# Substitutions in a minibinder against a MATH domain-containing protein

The binder covered a mostly helical surface of a MATH domain-containing protein from Camelineae, where aromatic and small side chains lay beside short strands and loops. The starting design was a 76-residue minibinder that met this surface with its second and third helices. All structures and binding effects were computed, so experiments might show something different.

Target sequence: MSKIVESKSTLSYPSTSHFGDFDTDETVNINGFWICRSQLGQAKLIFKEHPETASNFCLKSFFAKETYLTALLNLIDKMNMLSLQSLSKDDLKEVDNTILDLEAAGFKLDWLKKKFEEIRVIVKKAQDREARMRELDRKIRKKMHELVVLEDKMKKEQLEAKSEELGYYYDFFI

Starting binder: MSEEKREKAREIFEEAKRELREAGEIEDPEELYRELRRIALRHLQRLYRAVGASGFFEVAEEVFEEADELLAEILS

The predicted pose of the binder on its target:
């Protein structure tokens, strides 16, 4: 087990785990996993709030811990970004499949699945609202077209009535 | 996975292997392991960005096997 090299306080918990420059990042060990320092804040939060996450991690490959934790941290970043935007059906399926892969590796992710289900509910409500708005827009356009048609018919009748009146007038006097 | 992404993944992986082999010349065991970890983590992030989550797991088994083989060679 290696100690965290940084002696100073890590008070900055960013809204994202990424600060950009992975190429020069120092590595640190947390909970038996080696990670980039740029992801330490997010990893600390996960292990603090959800200490069971890696308790049954079972892959034996030399780099398996690093590979799968990297994927988990990146998935969480993706979920955070997507919660601010509409998710497509393909995005939702990709997240589902990624969680299954991570669980197969031994991560306990019930907490993440609950969070993802909350996101799914939000996305469905937004999609349902969009569908209702599109249907209303279609109906409004249809009614506006029908109104224009009726207005044109009325104008045509008015013009024909005036022409007929003028025709009778001139016929009586020449 | 698209063929363009598959080619990019291969390129990243070859760069990683080259860097790992170069690091294999480090004599101090503690420094050697530190440098191997740094190189591996850097290129794992590059791979993930290049091919996304589904592409990443699609190639994961090959990455583990080749990394294990190379590390056995370096540490022999």
């Amino acid at each position: 087990m290696s100690k965290i090299v940084e002696s100073k306080s890590t008070l900055s918990y960013p809204s994202t785990s990424h600060f950009g420059d992975f190429d020069t990042d120092e590595t640190v060990n947390i909970n038996g996993f080696w990670i980039c320092r740029s992801q330490l804040g997010q990893a600390k939060l996960i292990f603090k709030e959800h200490p069971e996450t890696a308790s049954n991690f079972c892959l034996k490959s030399f780099f398996a811990k690093e590979t799968y934790l990297t994927a988990l941290l990146n998935l969480i970043d993706k979920m955070n970004m997507l919660s601010l935007q509409s998710l497509s059906k393909d995005d939702l399926k990709e997240v589902d499949n990624t969680i299954l892969d991570l669980e197969a590796a031994g991560f306990k992710l019930d907490w993440l699945k609950k969070k993802f289900e909350e996101i799914r509910v939000i996305v469905k409500k937004a999609q349902d609202r969009e569908a209702r708005m599109r249907e209303l827009d279609r109906k409004i356009r249809k009614k506006m077209h029908e109104l224009v048609v009726l207005e044109d018919k009325m104008k045509k009748e008015q013009l024909e009535a005036k022409s007929e009146e003028l025709g009778y007038y001139y016929d009586f006097f020449i | 996975m698209s063929e363009e992404k598959r080619e990019k993944a291969r390129e990243i992986f070859e760069e990683a292997k080259r860097e790992l082999r170069e690091a294999g010349e480090i004599e101090d065991p503690e420094e050697l392991y530190r440098e191997l970890r740094r190189i591996a983590l850097r290129h794992l992030q590059r791979l993930y960005r290049a091919v996304g989550a589904s592409g990443f797991f699609e190639v994961a088994e090959e990455v583990f096997e080749e990394a294990d083989e190379l590390l056995a060679e370096i540490l022999s």

Each variant was made from the baseline, the best design up to that point, and compared with it. All substitutions were in the binder.

1. Changing leucine 41 to isoleucine altered a helix 2 residue that lay against target Thr27, Ile35 and Glu66. The predicted effect was to leave affinity about the same, and the baseline was kept. Ile41 traded target Glu66 for Trp34, suggesting that this patch accepted either hydrophobic shape.

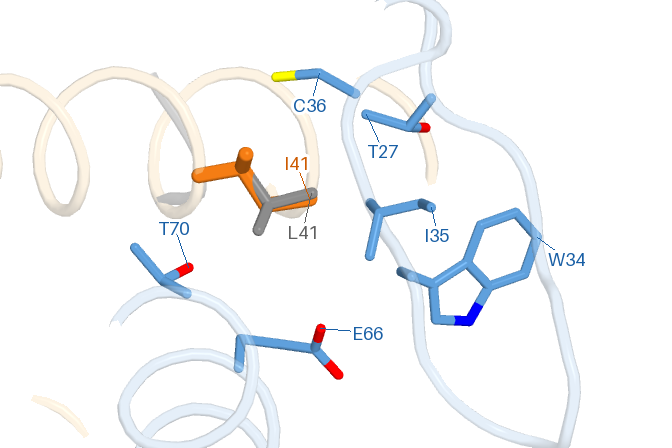
Leucine 41 to isoleucine, with the old side chain gray, the new one orange and target residues, including Thr27, Trp34 and Ile35, blue. Dashes in these pictures mark polar contacts in a single prediction; a bond that most other predictions lack is treated as absent in the text.

2. Arginine 38 to glycine, in helix 2, replaced a residue hydrogen-bonded to the backbone of target Asp23. The binder's modelled hold was essentially unchanged, and the substitution was not retained. Gly38 only grazed target Thr27, so the hydrogen bond probably contributed little.

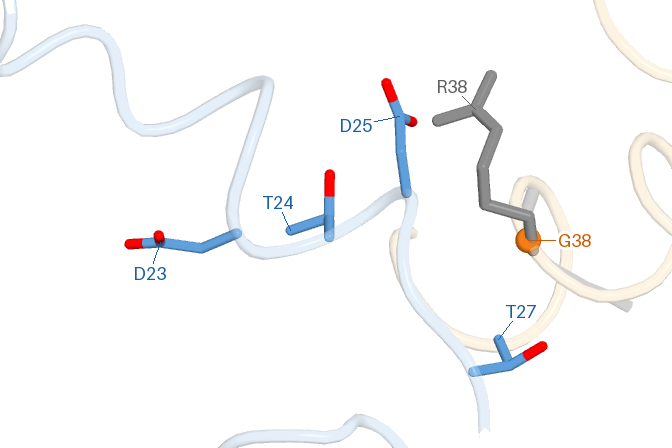
Arginine 38 to glycine, near target Asp23, Asp25 and Thr27.

3. Leucine 44 to valine shortened a helix 2 side chain resting on target Glu66 and Thr67. It was expected to leave binding much as it was, and Leu44 stayed. Val44 met target Thr67 and Thr70, apparently a comparable fit.

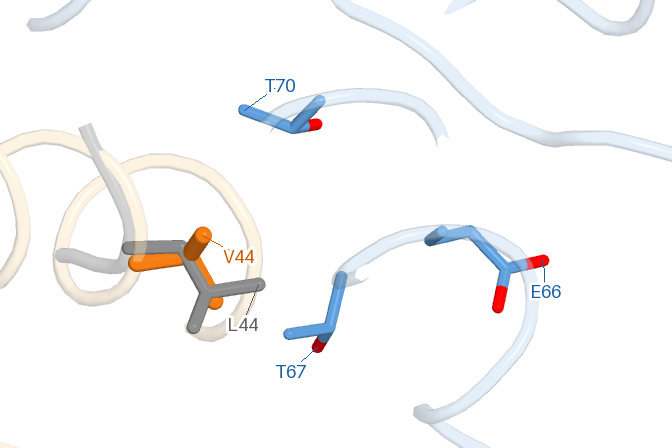
Leucine 44 to valine, beside target Glu66, Thr67 and Thr70.

4. This variant combined arginine 37 to tryptophan in helix 2 with serine 54 to asparagine and phenylalanine 56 to isoleucine in helix 3. Arg37 had touched target Trp34, Ser54 had brushed target Glu94, and Phe56 had covered target Thr67 and Ala71. The complex was predicted to form less readily, and the variant was dropped. No reliable pose emerged, and no single substitution could be blamed.

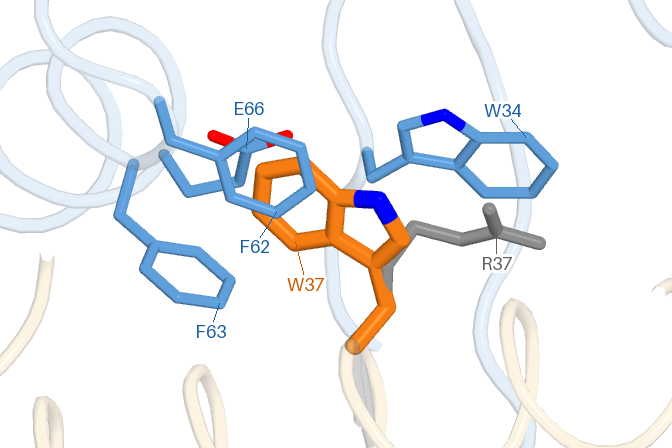
Arginine 37 to tryptophan, overlaid on the baseline pose near target Trp34 and Phe62.

5. Tyrosine 48 to serine replaced a helix 2 ring that lay against target Ala71 and Asn74. The variant was computed to bind worse and was set aside. Its placement was uncertain, but serine was plausibly too short to reach that target helix.

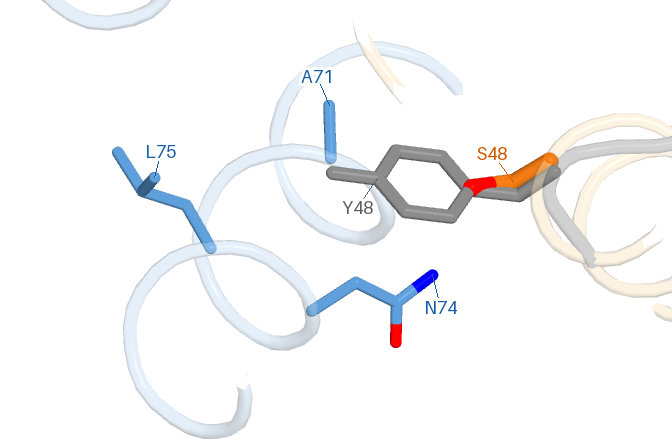
Tyrosine 48 to serine, overlaid on the baseline pose near target Ala71, Asn74 and Leu75.

6. Arginine 38 to glutamate, arginine 42 to alanine and phenylalanine 57 to tyrosine came together. Both helix 2 arginines had engaged target Asp23, Arg42 through a salt bridge, while Phe57 in helix 3 had sat among target Tyr68, Ala71, Asp101 and Leu102. The combination lowered predicted affinity and was discarded. It gave no dependable pose. Lost charge pairing or a buried hydroxyl could have contributed, but neither was isolated.

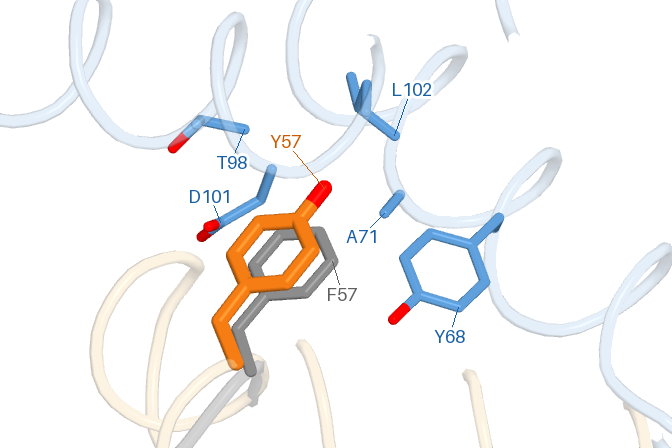
Phenylalanine 57 to tyrosine, overlaid on the baseline pose among target Tyr68, Ala71, Asp101 and Leu102.

7. Tyrosine 48 to valine put a small hydrophobic residue where the ring had met target Ala71 and Asn74. The binder's predicted hold was weaker, so Tyr48 remained. The model could not place this variant with confidence. Taken with the serine result, this suggested that the position needed size or aromatic character.

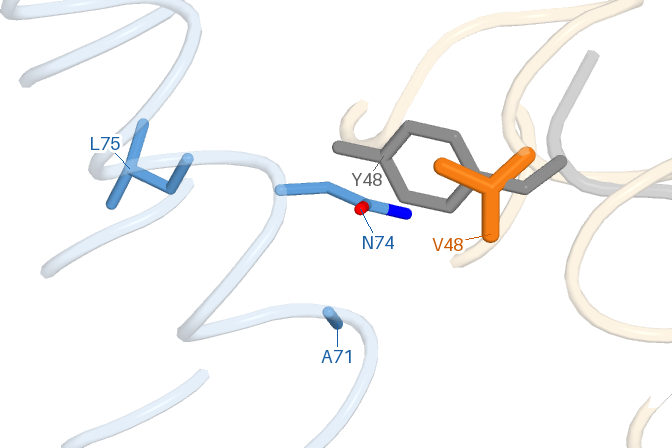
Tyrosine 48 to valine, beside target Ala71, Asn74 and Leu75.

8. Tyrosine 33 to glutamate changed a helix 2 residue that had no consistent contact with the target. It was expected to improve binding, and the variant became the baseline. Glu33 made no lasting contact either, so direct contacts did not explain the gain. A longer-range electrostatic effect was one possibility.

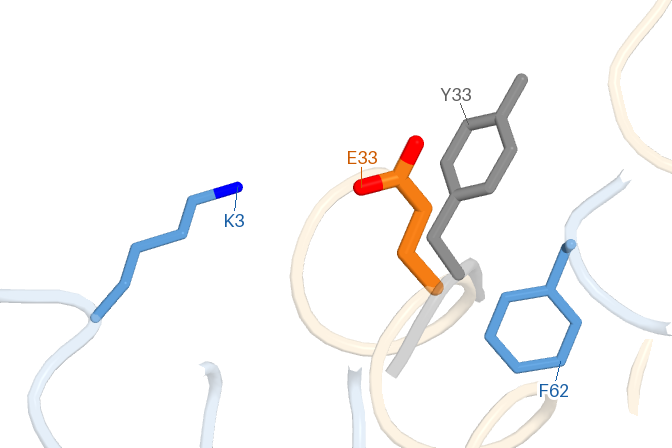
Tyrosine 33 to glutamate, with target Lys3 and Phe62.

9. Leucine 41 to methionine, alanine 53 to arginine and phenylalanine 56 to asparagine were applied to the Glu33 baseline. There, Leu41 touched target Thr27, Trp34, Ile35 and Glu66, Ala53 in helix 3 met target Glu94 and Thr98, and Phe56 covered target Thr67 and Ala71. The modelled complex formed far less readily, and the variant was rejected. No trustworthy pose was found. Crowding at position 53 or lost hydrophobic contact at 56 might have mattered, but the three effects could not be separated.

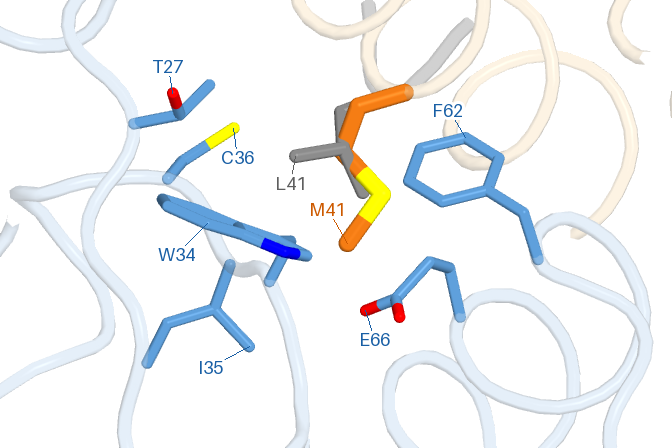
Leucine 41 to methionine, overlaid on the baseline pose near target Thr27, Trp34, Ile35 and Glu66.

10. Phenylalanine 57 to glutamate replaced the ring seated among target Tyr68, Ala71, Asp101 and Leu102. The variant was predicted to bind far worse and was not kept. Its pose was unresolved, but a carboxylate probably suited neither this largely hydrophobic pocket nor the negative charge of target Asp101.

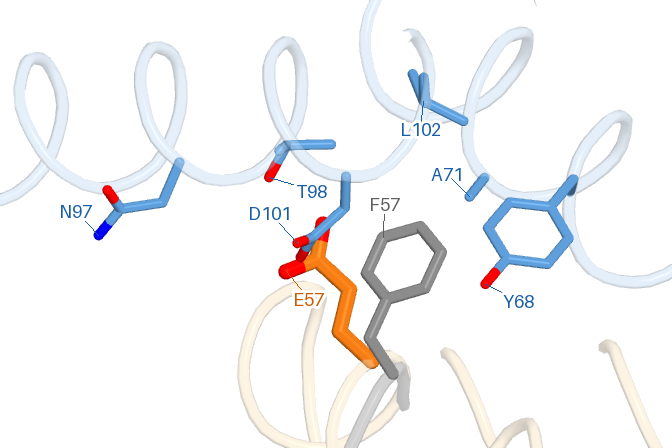
Phenylalanine 57 to glutamate, overlaid on the baseline pose among target Tyr68, Ala71, Asp101 and Leu102.

11. Leucine 44 to tyrosine and tyrosine 48 to tryptophan accompanied aspartate 68 to asparagine. Leu44 had rested on target Glu66 and Thr67, and Tyr48 on target Ala71 and Asn74, while Asp68 in helix 3 had hydrogen-bonded to target Ser61. Together they lowered computed affinity, and the baseline stood. Tyr44 met target Phe63 and Thr67, and Trp48 kept the old partners, but Asn68 only skimmed target Ser61, Phe62 and Phe63. Binder Phe56 also lost target Ala71. The missing hydrogen bond or the bulkier rings may have been responsible.

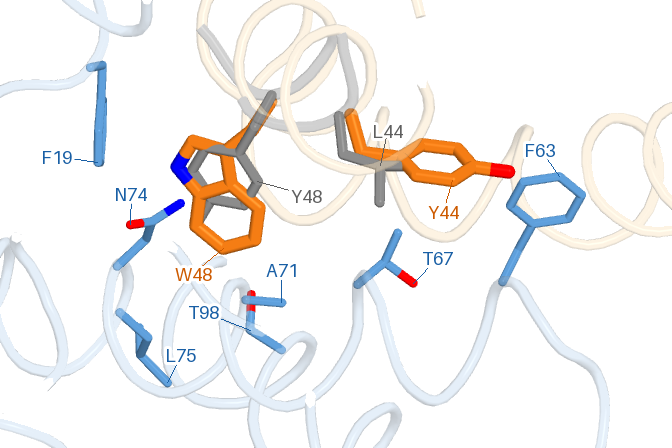
Tyrosine 48 to tryptophan and leucine 44 to tyrosine, with target Phe63, Thr67, Ala71 and Asn74.

12. This variant combined arginine 37 to isoleucine, phenylalanine 56 to leucine and phenylalanine 64 to asparagine. Arg37 had touched target Trp34 and Phe62, Phe56 had covered target Thr67 and Ala71, and Phe64 in helix 3 had spanned target Phe63, Ala64, Thr67 and Tyr68. The binder's predicted hold was far stronger, and all three substitutions entered the baseline. Ile37 kept both aromatic partners and added target Thr27, Leu56 retained target Thr67, and Asn64 hydrogen-bonded to target Ser61 while touching Phe63. Binder Ala60 gained target Thr67, whereas binder Tyr48 lost target Ala71. Smaller side chains may have let helix 3 settle more favorably, though no substitution could be credited alone.

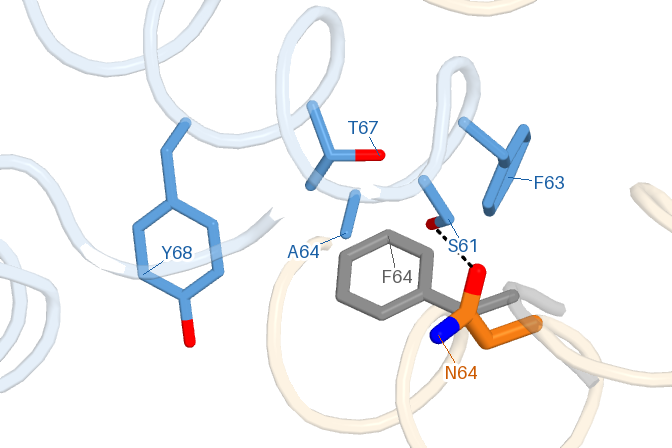
Phenylalanine 64 to asparagine, with target Ser61, Phe63, Thr67 and Tyr68.

13. Alanine 60 to glutamate, asparagine 64 to leucine and aspartate 68 to asparagine all lay along helix 3. Ala60 had touched target Thr67, Asn64 and Asp68 had hydrogen-bonded to target Ser61, and Asp68 had also bonded to the backbone of target Phe63. The complex was computed to form far less readily, and the variant was dropped. Without a reliable pose, disrupted hydrogen bonding and crowding at position 60 remained conjectures.

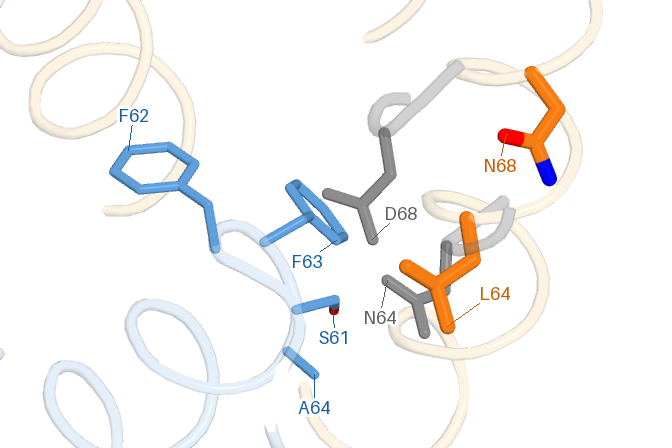
Asparagine 64 to leucine and aspartate 68 to asparagine, overlaid on the baseline pose near target Ser61 and Phe63.

14. Aspartate 68 to methionine replaced the carboxylate bonded to target Ser61 and the Phe63 backbone. The variant bound far worse in the model, and Asp68 was retained. No clear pose emerged. Methionine probably could not reproduce those hydrogen bonds.

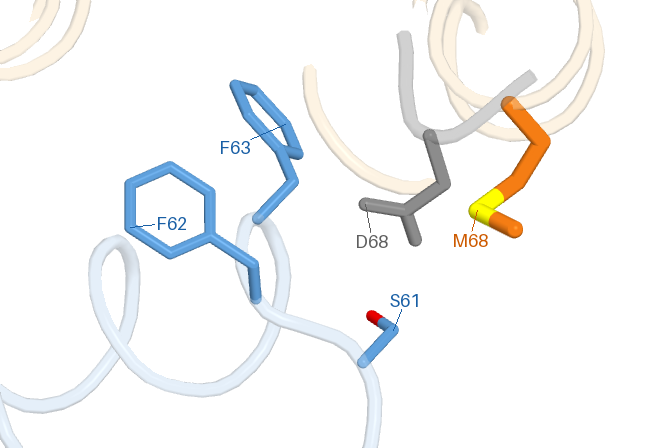
Aspartate 68 to methionine, overlaid on the baseline pose near target Ser61, Phe62 and Phe63.

15. Leucine 44 to alanine, arginine 49 to isoleucine and aspartate 68 to glutamine were made together. Leu44 had lain against target Phe63, Glu66 and Thr67, Arg49 in helix 2 had lacked a regular target partner, and Asp68 had bonded to target Ser61 and Phe63. The combination sharply lowered predicted affinity and was discarded. Its placement was uncertain. Reduced packing at 44 and the missing carboxylate at 68 were both plausible causes.

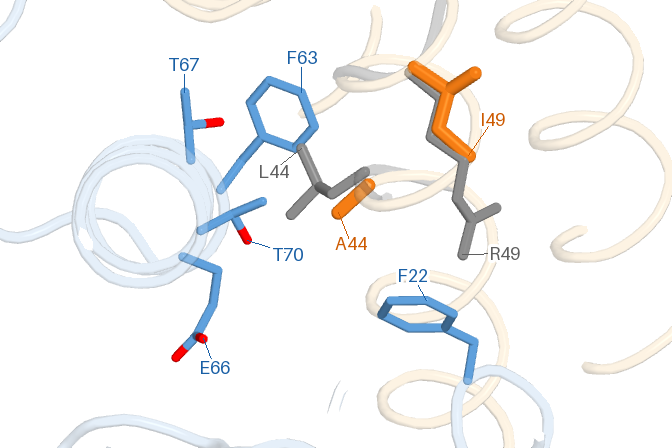
Leucine 44 to alanine and arginine 49 to isoleucine, overlaid on the baseline pose near target Phe22, Phe63, Glu66 and Thr67.

Variant 12 was the best design overall. It carried Glu33, Ile37, Leu56 and Asn64, had a confidently modelled interface, and was predicted to bind far better than the starting design.

Final binder: MSEEKREKAREIFEEAKRELREAGEIEDPEELERELIRIALRHLQRLYRAVGASGLFEVAEEVNEEADELLAEILS

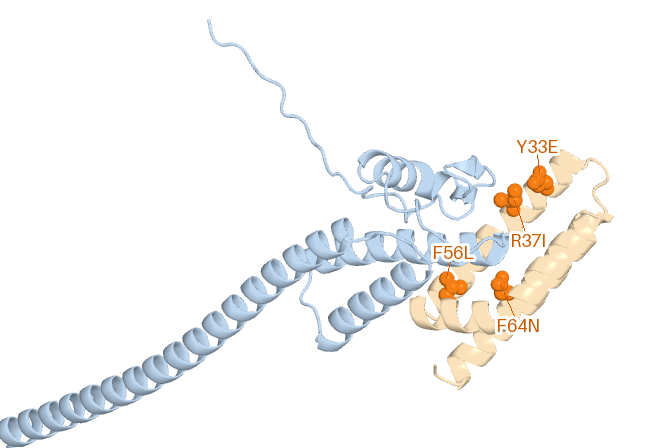
The final complex, with the target pale blue, the binder pale orange and side chains that differ from the start as orange spheres.

The predictions favored a hydrophobic binder face bordered by hydrogen bonds. Single substitutions best supported phenylalanine at 57 in the pocket by target Tyr68 and Leu102, a large ring such as tyrosine at 48 against target Asn74, and aspartate at 68 to engage target Ser61 and the Phe63 backbone. Ile37, Leu56 and Asn64 were favored as a set, and Glu33 was favored without a direct contact. Aliphatic residues suited positions 41, by the target strands, and 44, over target Thr67, with some latitude in shape. Binder Gln45 hydrogen-bonded to target Gln39 and Asn74 in both the starting and final designs but was never varied. The predictions argued against small residues at 48, a negative charge at 57 and replacement of Asp68, which accompanied weaker modelled binding every time it was tried.